Design review of an antibody Fv against ribosomal protein L35ae

The target is the archaeal 50S ribosomal protein L35ae.

Target sequence: MKGRIQAFRQSRRVSNPRYAVVKPSIEGNYIGRKVVYTTLTGKKIAGKVRKNHGNALLVCFSHGLPGLALGSDVEFMPSSKAK

Starting Fv, with the heavy chain (HC) and light chain (LC) each numbered sequentially: VH: QVQLPESGPRLVKPSETLSLTCSVSGESIISHGDFWTWIRQHPGKGLEWIGNIIYSGFTDYSPSLKTRLTISIDTSKNQFYLRLNSATAADTAVYYCAREALLEFSYYEDGDAMDVWGQGTTVTVSS VL: DIVMTQSPLSLPVTPGEPASISCRSSQSLSTSDGYTYLDWYLQKPGQSPQLLIYLATKRFSGVPDRFSGSGSGTYFTLKISRVEAEDVGVYYCMQNLSSPYTFGQGTKVEIK

Structure prediction before any mutation:
């Protein structure tokens, strides 16, 4: 399942933006879901959905994303929970 | 330091388009990825969230207004806009713009809230 | 839409006395990470709203410590430990967990 990075966010106190607004391709509750951005060289940067934010999600990544990640797809990892 | 004056016509005729401008001063509207928000307050009543926009043009609209509503942004002018088509008397209100900012209360603990509001502008929809 | 219901709608107070305002939501505003997406705003007479509390309990910068927020799930409280004359106005709770963001009806606090 994919989503798309719509914007980067930061507070006025932190200069290294790790937060992104992500639009999921399928609406739903993704809080806590692992999200992966893959760079052009194939490196993976992991993040987690922090919260819903309107019709999108606020995702906190382990590292700042490159600027060209704006408008790029990300992959939502499957939930491991049994039904 | 940061101010959000609203501007636009005070009187709008029924069926015409209500158009407002929020001019952001004291900071760039792109620097922090904030949500730039419109809220209105009907006479003698409470607050209603209209919608918001971020610097990429991504919007979120109240479903009750969505079919008539356009929110747009001009980052070069440091402004964002409200356009509400087919105005009726029910659109008479004080209109506010606001900044929804990411607020950090400690390292890695944060929330979102409307921390800066404009002074408000009254729009009356009447013949 | 998440419906926000405030009580009371009108609250006459005497300066120096405590005040308490409640807010209920039609759905839980708390997430598994322990955050509660409930803000409190004050609109003083003739002014724009101003942020008091976010995440149910966090005082915004510059807000006096006589204001405190509490609650989780579907029930929330704003308390003023000792009301001052400058505290008059209309208090609104608001949820920002899901769009559309919705406000309570407001609680008008006034000096009796």
């Amino acid at each position: 399942m994919k989503g798309r990075i719509q914007a980067f966010r930061q507070s006025r106190r932190v200069s290294n933006p790790r937060y992104a607004v992500v639009k999921p391709s399928i609406e739903g509750n993704y809080i806590g879901r692992k999200v992966v951005y893959t760079t052009l060289t194939g490196k993976k940067i992991a993040g987690k959905v922090r919260k819903n934010h309107g019709n999108a999600l606020l995702v906190c990544f382990s590292h700042g994303l490159p600027g060209l990640a704006l408008g790029s797809d990300v992959e939502f990892m499957p939930s491991s929970k049994a039904k | 330091q940061v101010q959000l004056p609203e501007s636009g016509p005070r009187l709008v005729k029924p069926s015409e388009t209500l158009s407002l401008t929020c001019s952001v001063s004291g900071e760039s509207i792109i620097s922090h990825g904030d949500f730039w928000t419109w809220i209105r307050q009907h006479p003698g009543k409470g607050l209603e969230w209209i919608g918001n926009i971020i610097y990429s043009g991504f919007t979120d609209y109240s479903p009750s207004l969505k079919t008539r509503l356009t929110i747009s942004i001009d980052t070069s002018k440091n402004q964002f806009y409200l356009r509400l088509n087919s105005a009726t008397a029910a659109d008479t209100a004080v209109y506010y713009c606001a900044r929804e900012a990411l607020l950090e209360f400690s390292y890695y603990e944060d929330g979102d809230a409307m921390d800066v509001w404009g002074q408000g502008t009254t729009v009356t929809v009447s013949s | 839409d998440i419906v926000m219901t405030q009580s009371p709608l009108s609250l006459p107070v005497t300066p120096g006395e405590p005040a308490s305002i409640s807010c209920r939501s039609s759905q839980s505003l708390s997430t598994s990470d322990g955050y509660t997406y409930l803000d409190w705003y004050l609109q003083k007479p003739g002014q724009s709203p101003q942020l008091l509390i976010y995440l149910a309990t966090k005082r915004f910068s510059g807000v006096p410590d006589r204001f405190s927020g509490s609650g989780s799930g579907t029930y929330f409280t704003l308390k003023i430990s000792r009301v001052e004359a400058e505290d008059v106005g209309v208090y609104y709770c608001m949820q920002n967990l899901s769009s559309p963001y919705t406000f309570g009806q407001g609680t008008k606090v006034e000096i009796k």

All structures and binding outcomes here are computed predictions, with no experiment behind them.

1. Following HC Leu102→Glu, the Fv is predicted to bind far less tightly than the starting design. The leucine, in CDR-H3, rests against target Gln10, Ser11 and Tyr19. The variant cannot be placed on the target with confidence, so its contacts are unknown, but a carboxylate is probably costly to bury where a nonpolar side chain sat. The starting design remains the running best.

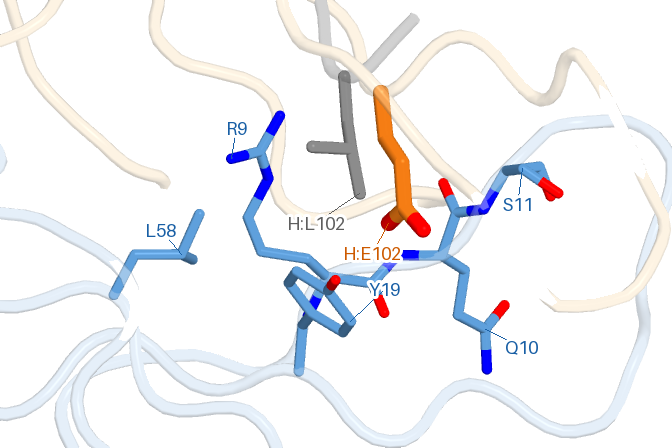
HC Leu102→Glu, with the old side chain in gray, the new one in orange, and target Arg9, Gln10, Ser11, Tyr19 and Leu58 in blue. The close-ups each come from a single predicted structure, whose polar contacts are dashed; the text counts only contacts that most of the models share.

2. What HC Ser31→Leu does to predicted binding is essentially nothing. This CDR-H1 position hydrogen-bonds to target Gln10 through its backbone, which leucine can do as well as serine. HC Glu104 loses contact with target Ser11 and Val14 at no evident cost. The mutation is not kept.

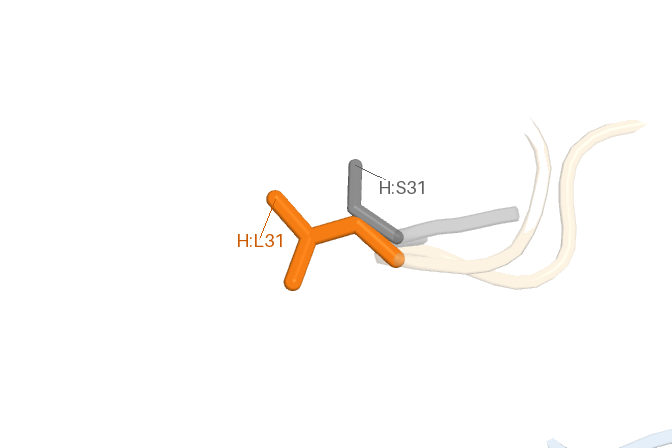
HC Ser31→Leu, with no target residue near enough to be drawn.

3. For HC Phe58→Tyr, the computed verdict is an equivalent binder. The CDR-H2 phenylalanine touches target Gln6, Lys23, Asn55 and Ala56. Tyrosine keeps only the Ala56 contact and adds a hydrogen bond to that residue's backbone, while HC Thr59 loses its backbone bond to target Asn55. The gains and losses may cancel, and phenylalanine stays.

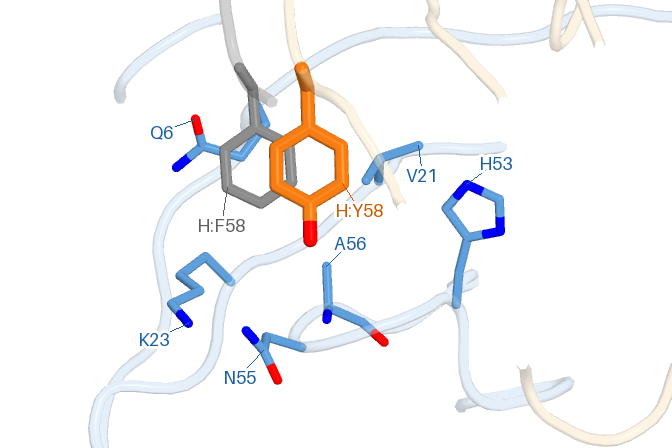
HC Phe58→Tyr among target Gln6, Val21, Lys23, His53, Asn55 and Ala56.

4. The predicted call on HC His32→Ser is that it does little to binding. Both residues make the same main-chain hydrogen bond from CDR-H1 to the backbone of target Gln10. Serine gives up the histidine's packing against target Gln10 and Arg12 and hydrogen-bonds to Arg12 instead. With a few shifts elsewhere, this appears to be an even trade, and the running best is unchanged.

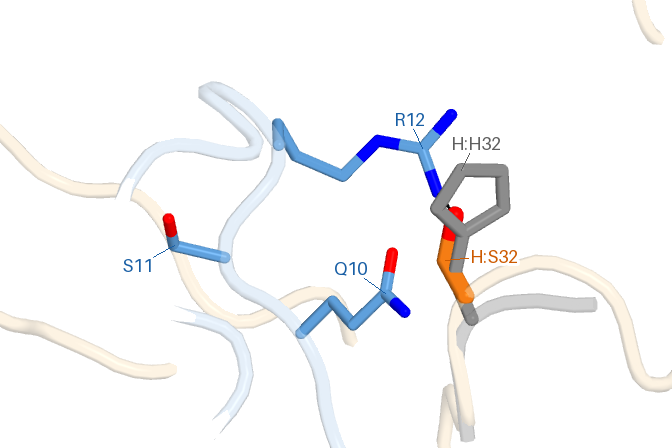
HC His32→Ser beside target Gln10, Ser11 and Arg12.

5. In models of the complex, the LC Tyr37→His variant binds about as favorably as the running best. Either ring at this CDR-L1 position lies against target Lys51, which suggests that the contact needs neither the hydroxyl nor the full size of tyrosine. The mutation is not carried forward.

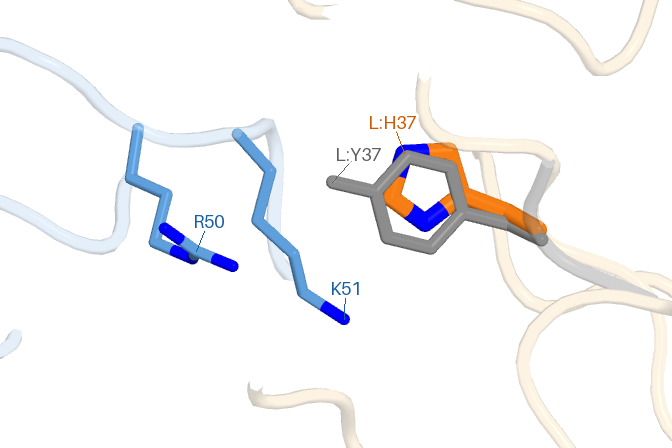
LC Tyr37→His with target Arg50 and Lys51.

6. Consider LC Ser32→Tyr, which is predicted to improve binding. The CDR-L1 serine only grazes target Ile31. Tyrosine reaches across target Ile31, Gly32 and Lys48 and hydrogen-bonds to the backbone of Val49. The likely benefit is a broad ring with a polar tip covering surface that serine could not reach. The heavy chain also adjusts: among other changes, HC Asn52 gains a hydrogen bond to target His53 and HC Phe58 leaves target Lys23. This variant becomes the running best.

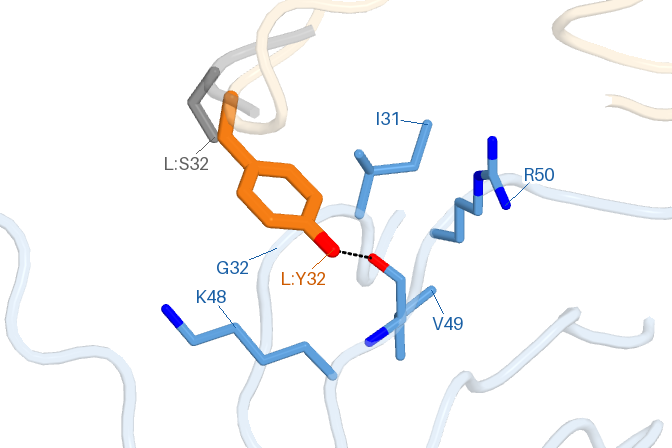
LC Ser32→Tyr, with the previous binder overlaid on the new pose, near target Ile31, Gly32, Lys48, Val49 and Arg50.

7. Following HC Gly33→Ser, the Fv is expected to bind less tightly than the running best. Serine keeps the glycine's backbone hydrogen bond to target Arg9, adds packing against that residue and bonds to the backbone of target Phe8. Its CDR-H1 neighbor HC His32, however, loses both its main-chain bond and its packing with target Gln10. Even a small side chain seems to displace the loop, costing more than the new contacts return. Glycine stays.

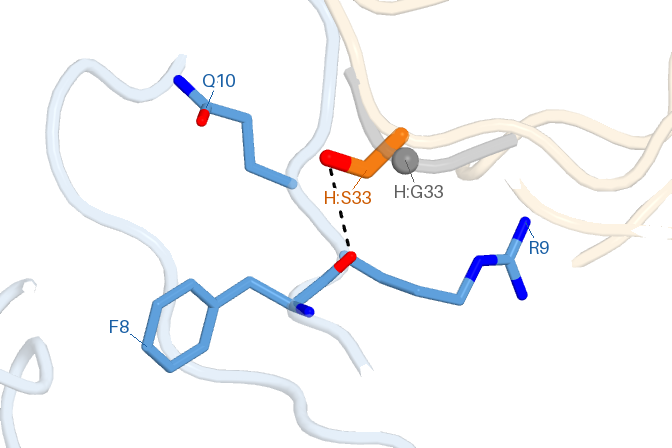
HC Gly33→Ser alongside target Phe8, Arg9 and Gln10.

8. The predicted effect of LC Asn96→His, relative to the running best, is to improve binding. The CDR-L3 asparagine holds target Lys51 through a backbone hydrogen bond alone. Histidine keeps that bond and adds one from its side chain, plausibly because a neutral imidazole can accept a hydrogen bond from lysine. This appears to outweigh the loss of contact between LC Tyr101 and target His53. The mutation joins LC Tyr32 in the running best.

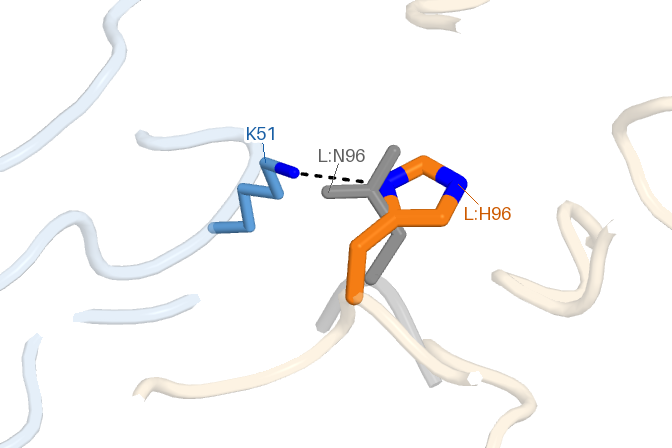
LC Asn96→His next to target Lys51.

9. For HC Phe35→Asp, the computed verdict is a severely impaired binder. The CDR-H1 phenylalanine sits against target Arg9, Val21 and His53, whereas aspartate offers only a hydrogen bond to His53. HC Asn52 and HC Asp60 also lose their hold on that histidine, and HC Ile54 leaves target Arg9. Despite the nearby arginine, this spot seems to need nonpolar bulk more than negative charge. The mutation is dropped.

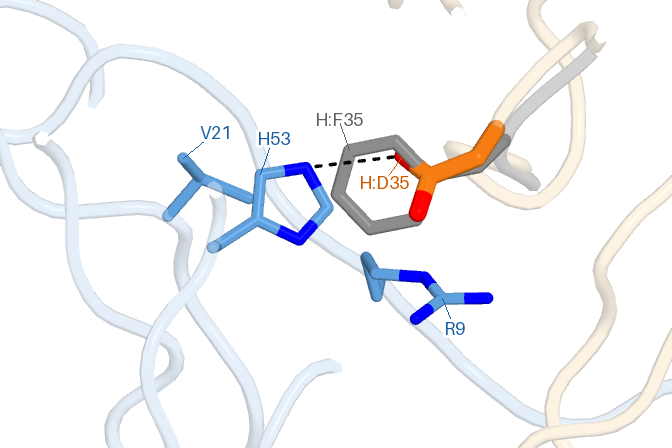
HC Phe35→Asp with target Arg9, Val21 and His53.

10. The predicted call on HC Asp112→Tyr is reduced binding. The CDR-H3 aspartate forms salt bridges with target Arg9 and Lys51. Tyrosine replaces them with packing against target Lys51 and Leu58, which probably cannot make up for leaving the basic side chains without this counter-charge. Aspartate is retained.

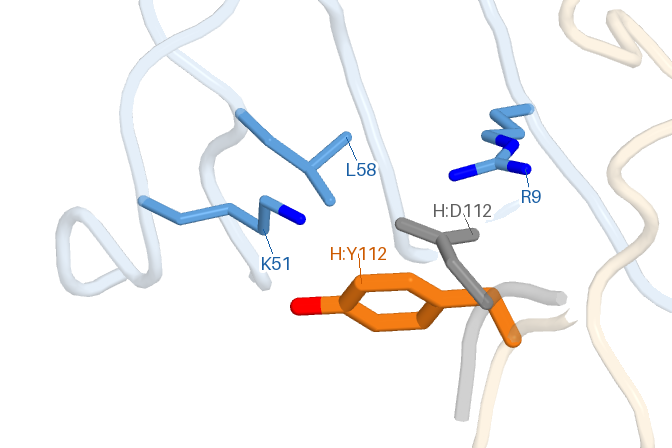
HC Asp112→Tyr among target Arg9, Lys51 and Leu58.

11. In models of the complex, the HC Phe58→Pro variant binds far more favorably than the running best. By this step the phenylalanine touches only target Ala56, and proline touches target Gln6 instead. That exchange does not explain so large a gain. Proline restricts the backbone as neither phenylalanine nor tyrosine does, so one possibility is that it holds CDR-H2 in a suitable shape. The mutation is carried forward with the two in the light chain.

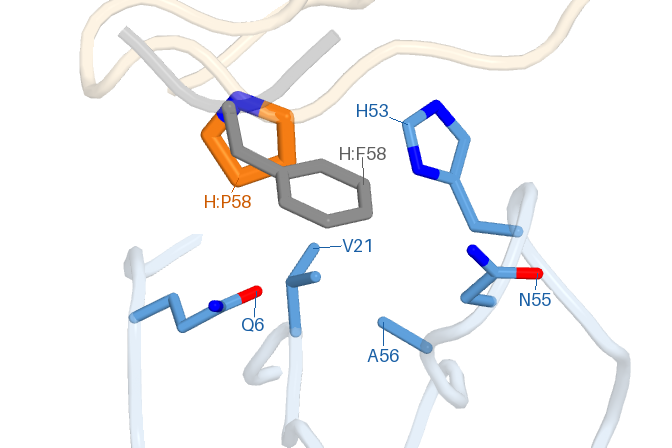
HC Phe58→Pro near target Gln6, Val21, His53, Asn55 and Ala56.

12. Consider HC Gly33→Asp, which is predicted to worsen binding greatly. Aspartate presses against target Phe8 and Arg9 but forfeits the glycine's backbone hydrogen bond to Arg9. As in step 7, HC His32 comes away from target Gln10, and here HC Ile54 also loses target Arg9. A salt bridge regained between HC Asp112 and target Lys51 does not rescue the variant. The serine and aspartate results together suggest that there is too little room for a side chain, and glycine stays.

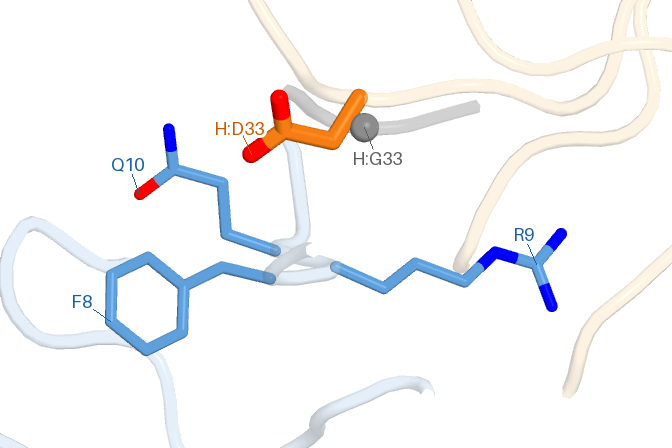
HC Gly33→Asp alongside target Phe8, Arg9 and Gln10.

13. Following HC Leu102→Val, the Fv is expected to bind about as tightly as the running best. Valine touches the same target residues that leucine now does: Arg9, Gln10, Ser11 and Tyr19. Set beside the glutamate of step 1, this implies that nonpolar character matters more here than exact length. Leucine is kept.

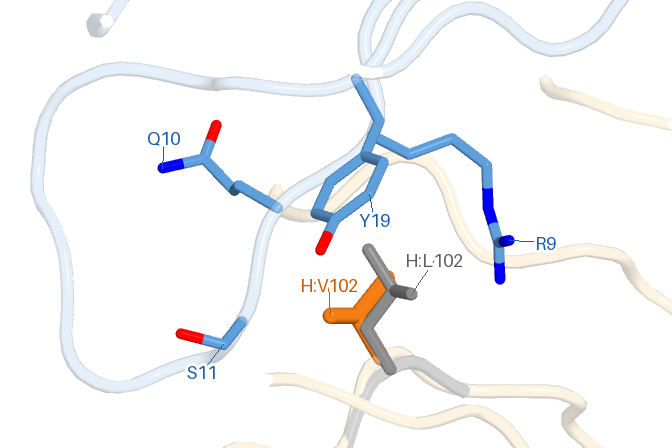
HC Leu102→Val with target Arg9, Gln10, Ser11 and Tyr19.

14. What HC Tyr108→Leu does to modelled binding is next to nothing. Either residue at this CDR-H3 position lies against target Arg18 and hydrogen-bonds to it through the backbone, so the aromatic ring appears dispensable. The running best is unchanged.

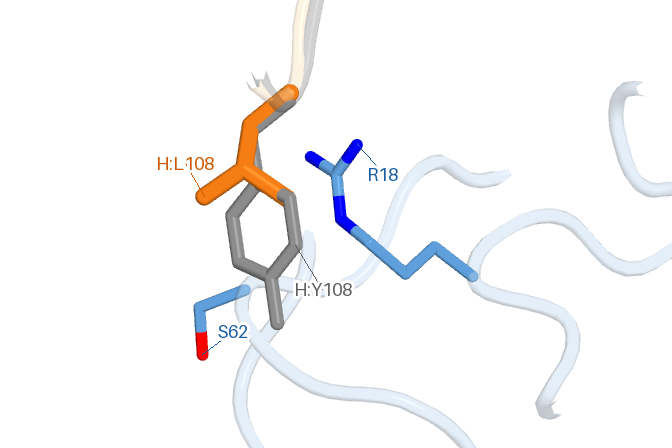
HC Tyr108→Leu near target Arg18 and Ser62.

15. For HC Tyr55→Trp, the computed verdict is an impaired binder. The CDR-H2 tyrosine rests on target Ala7 and hydrogen-bonds to the backbone of Phe8. Tryptophan loses both interactions and meets target Leu70 instead, probably because the larger indole cannot place a donor where the hydroxyl was. The mutation is dropped.

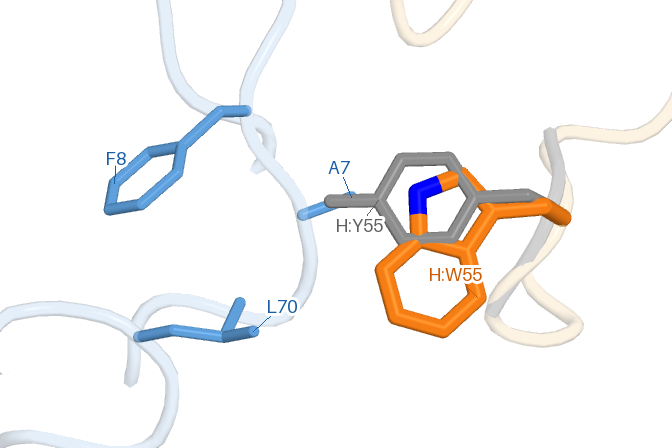
HC Tyr55→Trp with target Ala7, Phe8 and Leu70.

The best design overall comes from step 11 and carries LC Ser32→Tyr/LC Asn96→His/HC Phe58→Pro. It is predicted to bind far better than the starting design, and its interface is modelled with confidence.

Final sequence: VH: QVQLPESGPRLVKPSETLSLTCSVSGESIISHGDFWTWIRQHPGKGLEWIGNIIYSGPTDYSPSLKTRLTISIDTSKNQFYLRLNSATAADTAVYYCAREALLEFSYYEDGDAMDVWGQGTTVTVSS VL: DIVMTQSPLSLPVTPGEPASISCRSSQSLSTYDGYTYLDWYLQKPGQSPQLLIYLATKRFSGVPDRFSGSGSGTYFTLKISRVEAEDVGVYYCMQHLSSPYTFGQGTKVEIK

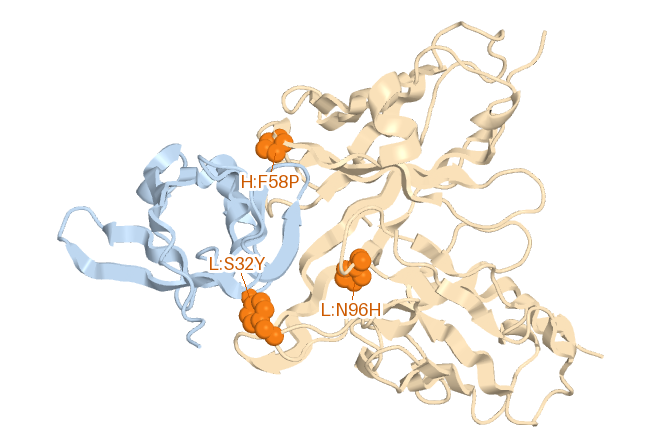
The whole final complex, with the target in pale blue, the binder in pale orange and the side chains that differ from the start as orange spheres.

The predictions favor a binder that lies close along target residues Gln6 to Arg12 and hydrogen-bonds to their backbone. That calls for glycine at HC 33, an undisturbed main chain at HC 32 and tyrosine at HC 55. Nonpolar side chains are favored beside this stretch: phenylalanine at HC 35, over target Arg9, Val21 and His53, and leucine or valine at HC 102. Proline is the best of the residues tried at HC 58, for reasons the contacts leave open.

The site is rich in basic residues, and the models favor an acid at HC 112 to pair with target Arg9. The final model also pairs HC Glu27 and HC Asp34 with target Arg12, and LC Asp33 with target Arg50, although no step tests these. On the light chain, the preferred residues are tyrosine at LC 32, covering the patch around target Ile31 and Val49, and histidine at LC 96, bonding to target Lys51. HC 31, HC 32, HC 108 and LC 37 each tolerate the one substitution tried.

The predictions argue against adding acids merely because the target site is positive, since those at HC 33, HC 35 and HC 102 all bring large losses. They also disfavor even a small side chain at HC 33, tryptophan at HC 55, and trading the charge at HC 112 for aromatic packing.